The target is a DUF192 domain-containing protein from Pseudomonadota, and the sequence here may be a single domain of it.

Target sequence: MNKTLVGALIGLAISAAVWAQNAMPTMELTAGFYRIEAEVAATDPNRQLGLMNRKAMPTQHGMLFVFTQNNTHCMWMRNTLLPLSVAFMDEEGKIINIEDMQPQTEDNHCARRPARFALEMNLGWFAQRGIKPGMKLNGIEKAPRPQ

Starting design, a 71-residue minibinder: MKEWIQIIRVIGYPIREFKFRVRENEDGSLTATLLSSNTDDPDFVVPFESPDGRRVRLYFRDGEARAEYID

Folding the sequences together gives this model.
Amino acid sequence: MNKTLVGALIGLAISAAVWAQNAMPTMELTAGFYRIEAEVAATDPNRQLGLMNRKAMPTQHGMLFVFTQNNTHCMWMRNTLLPLSVAFMDEEGKIINIEDMQPQTEDNHCARRPARFALEMNLGWFAQRGIKPGMKLNGIEKAPRPQ
Amino acid sequence: MKEWIQIIRVIGYPIREFKFRVRENEDGSLTATLLSSNTDDPDFVVPFESPDGRRVRLYFRDGEARAEYID
């Protein structure tokens, strides 16, 4: 009698559930001459997850937060290991303000005016490339509808 | 007299949301009142722009709010 067949079925089900919960779509954005590959956080579970527990991120990768409403949104870094910069953007993808954020801190970093999007990149990414408030990110119109 | 609703959402784990009524008093100072929140988390400070473009700082501590112009 083979007792091993039952264990395989249980393992497959667990794996499928984990994949479904952690999948985020990606999209391309551009800021000036620089291409960005962004994971897109467009649901509350994904926005809560963010870049939490990530140990490294490629230089041209980031996370685009898509909010359901144009509000004053704030970020904090309580469970985030990466040092990050965040650009808050209006509905047209124009940068409102940029904040540098230290890992594992609870300071609030907030949009100066109502924001529809936020883009998190590695710390200093925007400043090193001369990307400043008032500049527009291209590709934002292709973001998925938030939930 | 100027008065508006200021919604502040703190994105993190968990997501926290606060709704304030902000009113300009006759002497030009601001009064802020918490209308609703989904959490009791106490302390934060948020700078933002009022609807008419003035810079404001809102302080929230122990369920009470204060606000001031900072321009």

The site centers on a target strand running from Asn71 to Trp76, which pairs with the binder's first strand through backbone hydrogen bonds. Nearby on the target are Phe67, a helix carrying Asp44, Arg47 and Gln48, and a loop spanning Asn108 to Arg113.

Each round mutates the incumbent, the best design so far, and is judged against it. Every structure and verdict reflects how a predictive model sees the interface, and none comes from an experiment.

## Round 1: Positions 6 and 11

On the binder's first strand, Gln6 hydrogen-bonds to target Thr72, and Ile11 nestles against target Arg47, Phe65, Phe67 and Met75. Would Gln6 to Phe with Ile11 to Glu be a gain or a loss for predicted binding?

Result: A loss. No reliable bound arrangement emerges. Placing a charge in a largely nonpolar pocket is a plausible cause, though the two mutations are not separated.

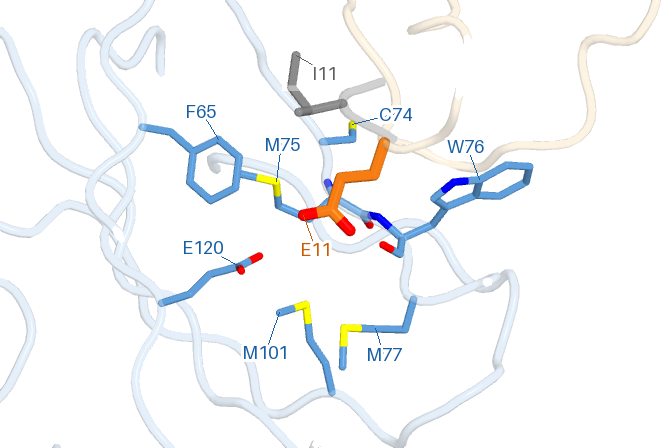
Ile11 to Glu, overlaid on the earlier pose, with target Phe65, Cys74, Met75, Trp76, Met77, Met101 and Glu120 (old side chain gray, new orange, target residues blue). Throughout, dashed lines are the polar contacts of just the one model drawn; the text goes by what most predictions agree on, which may be fewer bonds.

## Round 2: Positions 7 and 44

Binder Ile7 rests against target Asn71 and pairs with the Thr72 backbone, while binder loop residue Phe44 grazes target Asn108. If the budget covers only variants that improve predicted binding, does Ile7 to Gln with Phe44 to Leu qualify?

Result: It qualifies; predicted binding goes up, and both mutations carry forward. Neither new residue makes much contact, but the backbone of binder Val45 gains a hydrogen bond to target Asn108, so the benefit may be indirect.

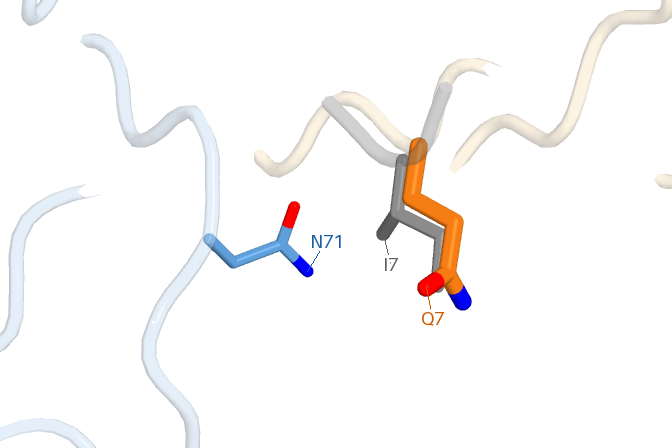
Ile7 to Gln beside target Asn71.

## Round 3: Position 49

Glu49, on the binder's fourth strand, lies against target Arg112 and Arg113 and forms salt bridges with both. Is the Glu49 to Thr variant predicted to be a stronger binder than the incumbent?

Result: No, weaker. Threonine hydrogen-bonds to the backbone of target Arg112, but a short, neutral side chain cannot replace the salt bridges, which probably accounts for the decline.

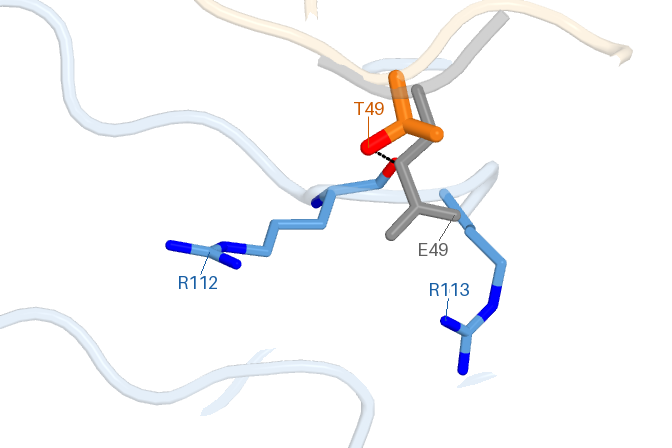
Glu49 to Thr with target Arg112 and Arg113.

## Round 4: Position 15

Binder loop residue Ile15 touches target Asp44 and Gln48, and its backbone hydrogen-bonds to the latter. Would Ile15 to His be a gain or a loss for modelled binding?

Result: A large loss. Histidine still meets target Gln48, but the hydrogen bond and the Asp44 contact disappear, and binder Tyr13 no longer rests on target Gln48. The flat, polar ring may seat this loop poorly against the helix.

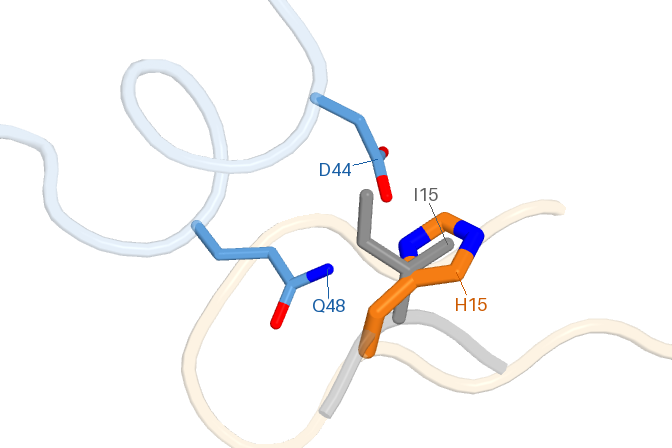
Ile15 to His with target Asp44 and Gln48.

## Round 5: Positions 16 and 49

Arg16, on the binder's second strand, leans on target Trp76, and binder Glu49 pairs with target Arg112 and Arg113. Does Arg16 to Ile with Glu49 to Val qualify as an improvement?

Result: It doesn't; predicted binding falls sharply, and the binder cannot be placed with confidence. Valine cannot form salt bridges, which likely contributes, but the share of each mutation is unknown.

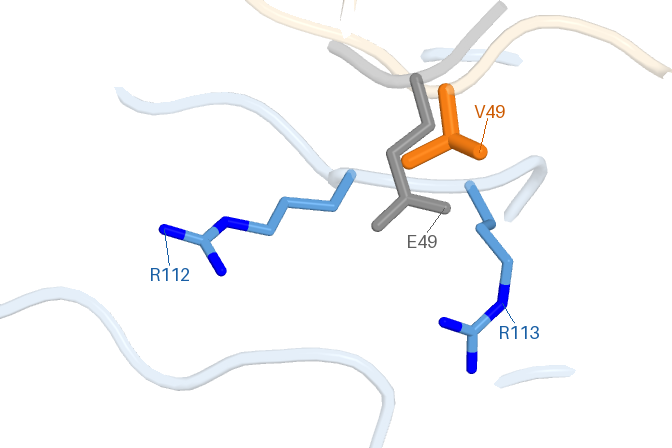
Glu49 to Val with target Arg112 and Arg113.

## Round 6: Position 11

Binder Ile11 sits among target Arg47, Phe65, Phe67 and Met75, its backbone paired with Cys74. Is the Ile11 to Tyr variant expected to bind more strongly than the incumbent?

Result: Yes, far more strongly in the prediction, and it becomes the incumbent. Tyrosine gives up target Phe65 but both touches and hydrogen-bonds to His73, and adds a backbone bond to Trp76. A ring with a polar tip seems to suit a nonpolar pocket bordered by histidine.

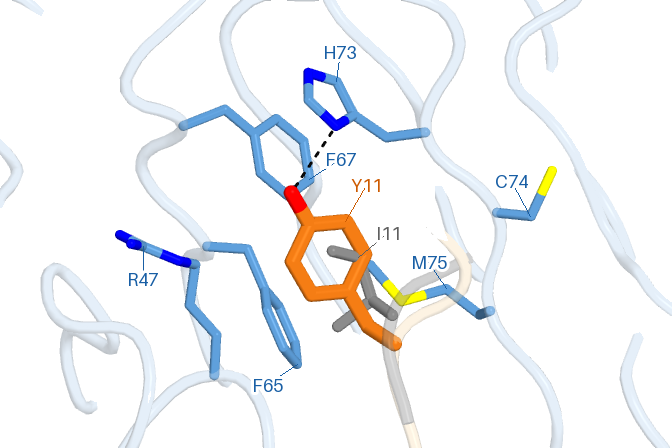
Ile11 to Tyr with target Arg47, Phe65, Phe67, His73, Cys74 and Met75.

## Round 7: Position 11

Binder Tyr11 now contacts target Arg47, Phe67, His73 and Met75. Would Tyr11 to Glu be a gain or a loss for computed binding?

Result: A large loss. Glutamate keeps a hydrogen bond to target His73, yet loses the packing against Arg47 and His73 and the backbone bond to Trp76. That hydrogen bond is apparently not enough without the ring, and burying a charge may add a cost.

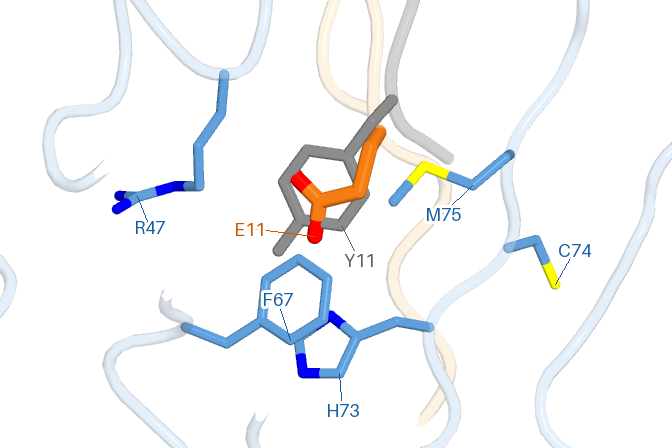
Tyr11 to Glu with target Arg47, Phe67, His73, Cys74 and Met75.

## Round 8: Position 49

Binder Glu49 offers target Arg112 and Arg113 both packing and an opposite charge. With room only for improvements, does Glu49 to Leu earn a place?

Result: It doesn't; predicted binding drops steeply. Leucine keeps the packing and the backbone bond to target Arg112, which points to the missing charge as the cause. The contacts do not clearly explain why this drop exceeds threonine's.

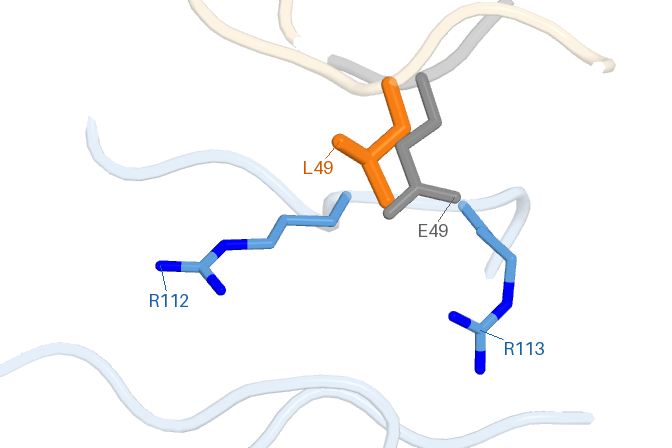
Glu49 to Leu with target Arg112 and Arg113.

## Round 9: Positions 11 and 15

Binder Tyr11 fills the pocket by target Phe67 and His73, while binder Ile15 meets target Asp44 and Gln48. Does Tyr11 to Glu with Ile15 to Gly give a stronger predicted binder than the incumbent?

Result: No, a much weaker one, with no dependable docking. Glu11 is already harmful alone, and glycine may compound that by removing a side chain and loosening the loop.

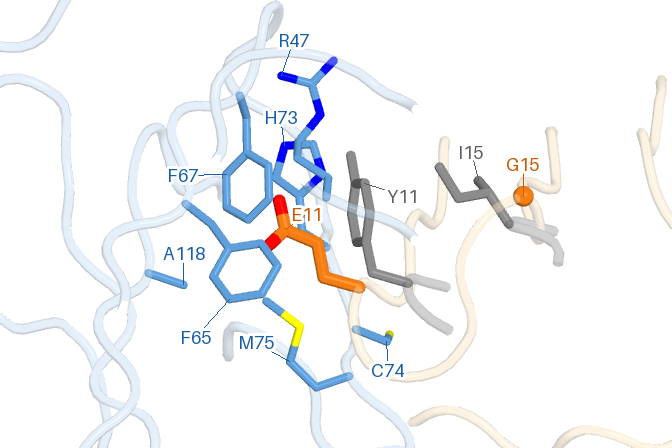
Tyr11 to Glu and Ile15 to Gly, overlaid on the earlier pose, with target Arg47, Phe65, Phe67, His73, Cys74, Met75 and Ala118.

## Round 10: Positions 9 and 47

Arg9, on the binder's first strand, forms a salt bridge with target Asp44, although it lies near the like-charged Arg47. Binder Pro47, on the fourth strand, skims target Cys110 and Ala111. Would Arg9 to Thr with Pro47 to Ile be a gain or a loss?

Result: A predicted loss. Thr9 preserves the strand pairing but not the salt bridge, and Ile47 stays peripheral. Binder Glu49 also loses its bridge to target Arg112, so poorer charge pairing is a likely reason.

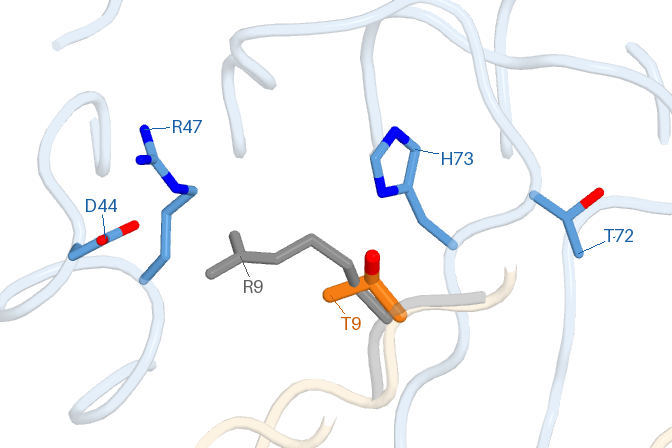
Arg9 to Thr with target Asp44, Arg47, Thr72 and His73.

## Round 11: Positions 12 and 48

Binder loop residue Gly12 brushes target Gln48 and Trp76. Binder Phe48, on the fourth strand, has only slight contact with target Thr72, Ala111 and Arg112. Does Gly12 to Tyr with Phe48 to Glu qualify for a budget reserved for gains?

Result: It doesn't; expected binding goes far down, and the model settles on no trustworthy complex. The old contacts don't explain this. Tyrosine might crowd the loop, or glutamate might disturb the binder's own fold.

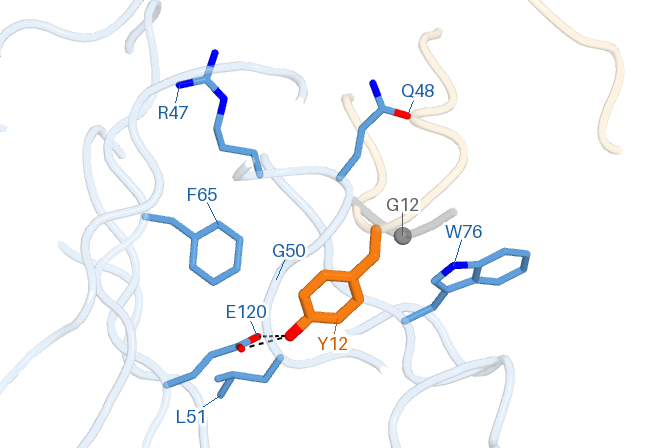
Gly12 to Tyr with target Arg47, Gln48, Gly50, Leu51, Phe65, Trp76 and Glu120.

## Round 12: Positions 8 and 15

Binder Ile8 lies on target Thr72, and binder Ile15 on target Asp44 and Gln48. Is the variant combining Ile8 to Asn with Ile15 to Arg a stronger modelled binder than the incumbent?

Result: No, far weaker. Arg15 gains a salt bridge to target Asp44, but Asn8 scarcely reaches target Thr72. Binder Arg9 and Tyr11 also lose their hydrogen bonds to target Thr72 and His73, respectively. Disruption along the strand seems to outweigh the new charge pair.

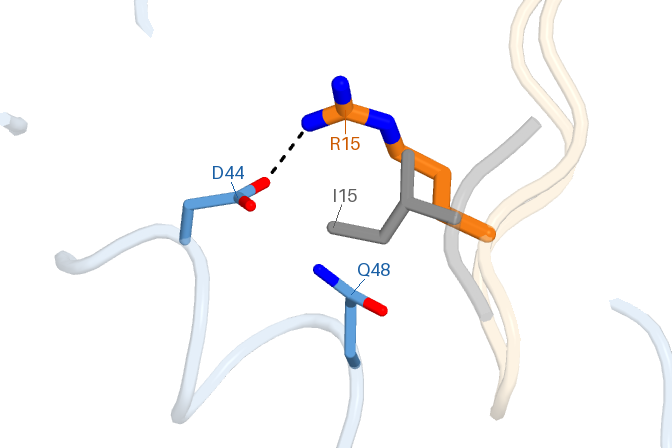
Ile15 to Arg with target Asp44 and Gln48.

## Round 13: Positions 11 and 15

Binder Tyr11 hydrogen-bonds to target His73 from its pocket, and binder Ile15 sits against target Asp44 and Gln48. Would Tyr11 to Glu with Ile15 to Glu be a gain or a loss for predicted binding?

Result: A large loss, and the binder's placement becomes uncertain. Beyond the cost of Glu11 seen earlier, a second negative charge may be repelled by target Asp44.

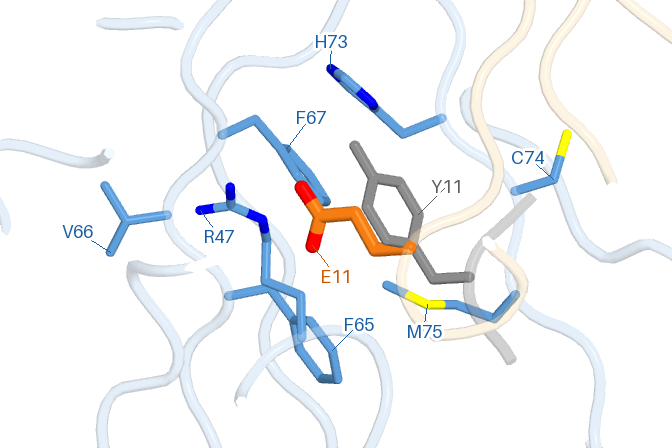
Tyr11 to Glu, overlaid on the earlier pose, with target Arg47, Phe65, Val66, Phe67, His73, Cys74 and Met75.

## Round 14: Position 10

Val10, on the binder's first strand, touches target Cys74. If only better binders make the cut, does Val10 to Leu qualify?

Result: It doesn't; predicted binding is about flat, so valine stays. Leucine makes the same contact, suggesting room for a slightly larger side chain. Binder Gly12 replaces Ile15 in hydrogen-bonding to target Gln48, and binder Arg16 leaves target Trp76.

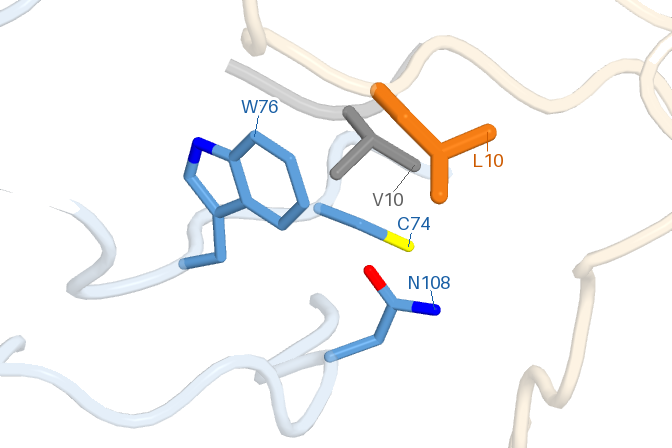
Val10 to Leu with target Cys74, Trp76 and Asn108.

## Round 15: Positions 11 and 15

Binder Tyr11 combines pocket packing with a hydrogen bond to target His73, while binder Ile15 contacts target Asp44 and Gln48. Is Tyr11 to Phe with Ile15 to Leu computed to bind more strongly than the incumbent?

Result: No, much more weakly. Phe11, lacking the hydroxyl, loses the bond to target His73 and the contact with Met75. Leu15 keeps only its packing against target Gln48. Both swaps look conservative, yet either could contribute.

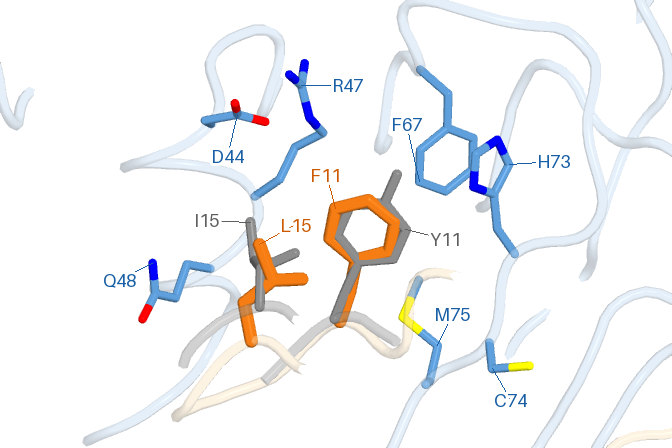
Tyr11 to Phe and Ile15 to Leu with target Asp44, Arg47, Gln48, Phe67, His73, Cys74 and Met75.

## Round 16: Positions 15 and 44

Binder Ile15 rests on target Asp44 and Gln48, whereas binder Leu44 hardly reaches target Asn108. Would Ile15 to Leu with the reversion Leu44 to Phe be a gain or a loss for modelled binding?

Result: A loss. Phe44 remains marginal, and Leu15 again loses target Asp44 and the Gln48 hydrogen bond. Binder Tyr11, though unchanged, loses its bond to target His73 and its Met75 contact. Leucine may therefore shift the neighboring strand, but it is never tested alone.

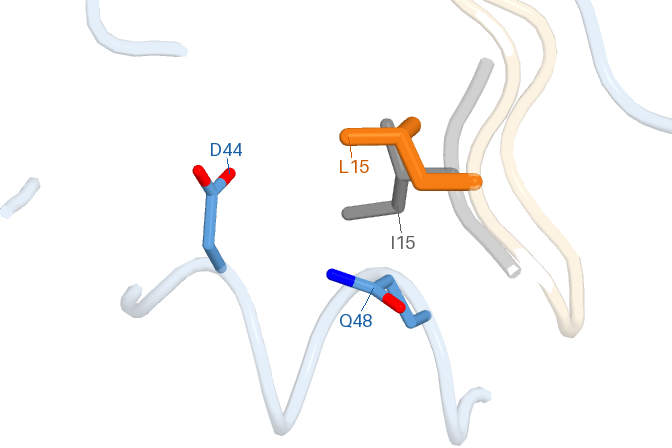
Ile15 to Leu with target Asp44 and Gln48.

## Round 17: Positions 13 and 46

Binder loop residue Tyr13 leans on target Gln48, and binder Val46, on the fourth strand, covers target Cys74 and Cys110. Does Tyr13 to Phe with Val46 to Ile qualify as an improvement?

Result: It qualifies; predicted binding rises, and both mutations join the incumbent. Phe13 keeps the contact with target Gln48, while Ile46 also reaches target Asn108. The extra carbon may improve the fit, though neither mutation can be credited alone.

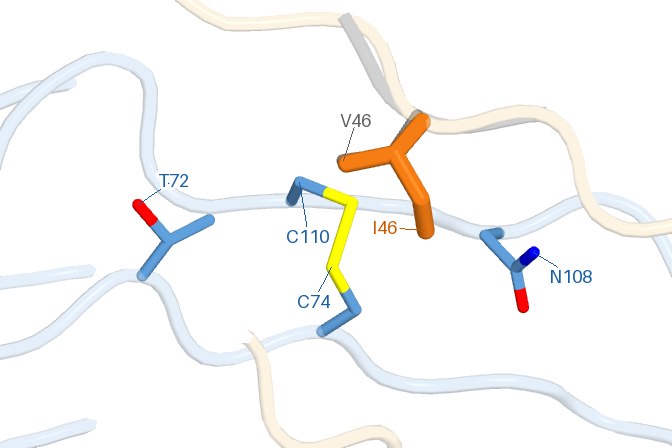
Val46 to Ile with target Thr72, Cys74, Asn108 and Cys110.

## Round 18: Positions 10 and 16

Binder Val10 touches target Cys74, and binder Arg16 lies against target Trp76. Is Val10 to Tyr with Arg16 to Glu a stronger predicted binder than the incumbent?

Result: No, far weaker. Tyr10 adds contact with target Asn108, but Glu16 finds no lasting partner. The binder's backbone also loses hydrogen bonds from Tyr11, Ile15 and Val45. Crowding by tyrosine, or removing arginine from an aromatic surface, could be responsible.

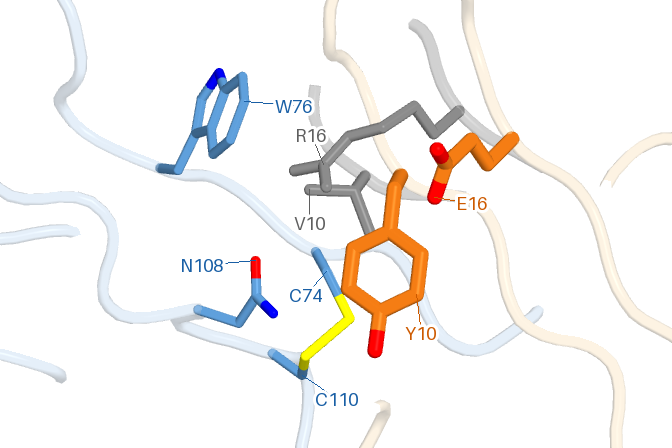
Val10 to Tyr and Arg16 to Glu with target Cys74, Trp76, Asn108 and Cys110.

## What this target wants

The best design is the incumbent from round 17, predicted to bind far better than the start. It carries Ile7 to Gln, Ile11 to Tyr, Tyr13 to Phe, Phe44 to Leu and Val46 to Ile.

Final sequence: MKEWIQQIRVYGFPIREFKFRVRENEDGSLTATLLSSNTDDPDLVIPFESPDGRRVRLYFRDGEARAEYID

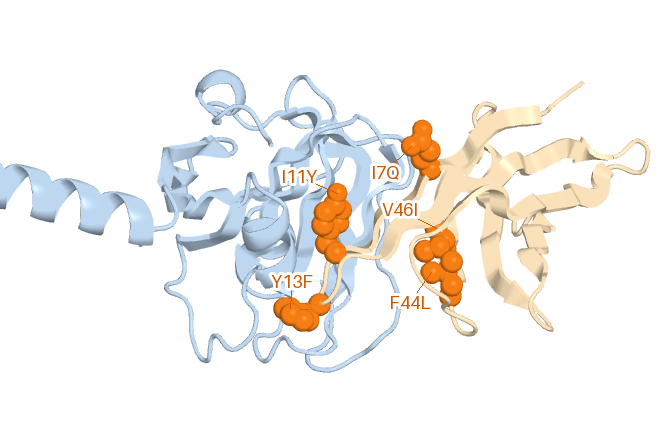
The final complex, with the target pale blue, the binder pale orange and side chains that differ from the start as orange spheres.

The predictions favor a binder strand whose positions 7, 9 and 11 pair with the backbone of target Thr72, Cys74 and Trp76. Tyrosine at binder position 11 gives the clearest single gain, apparently by combining aromatic packing with a hydrogen bond to target His73.

Around that strand, they favor isoleucine at binder position 15 against the target helix and glutamate at 49 beside target Arg112 and Arg113. Paired mutations lend more tentative support to binder Arg9 near target Asp44, binder Arg16 on target Trp76, and binder Ile46 over target Cys74 and Cys110. Binder position 10 accepts valine or leucine.

The predictions disfavor glutamate in the position 11 pocket and the neutral replacements tried at 49. Every variant that replaces Ile15 also fares worse, even with leucine or a new salt bridge, although only histidine is tested alone. Overall, they favor added contacts that leave the strand pairing intact.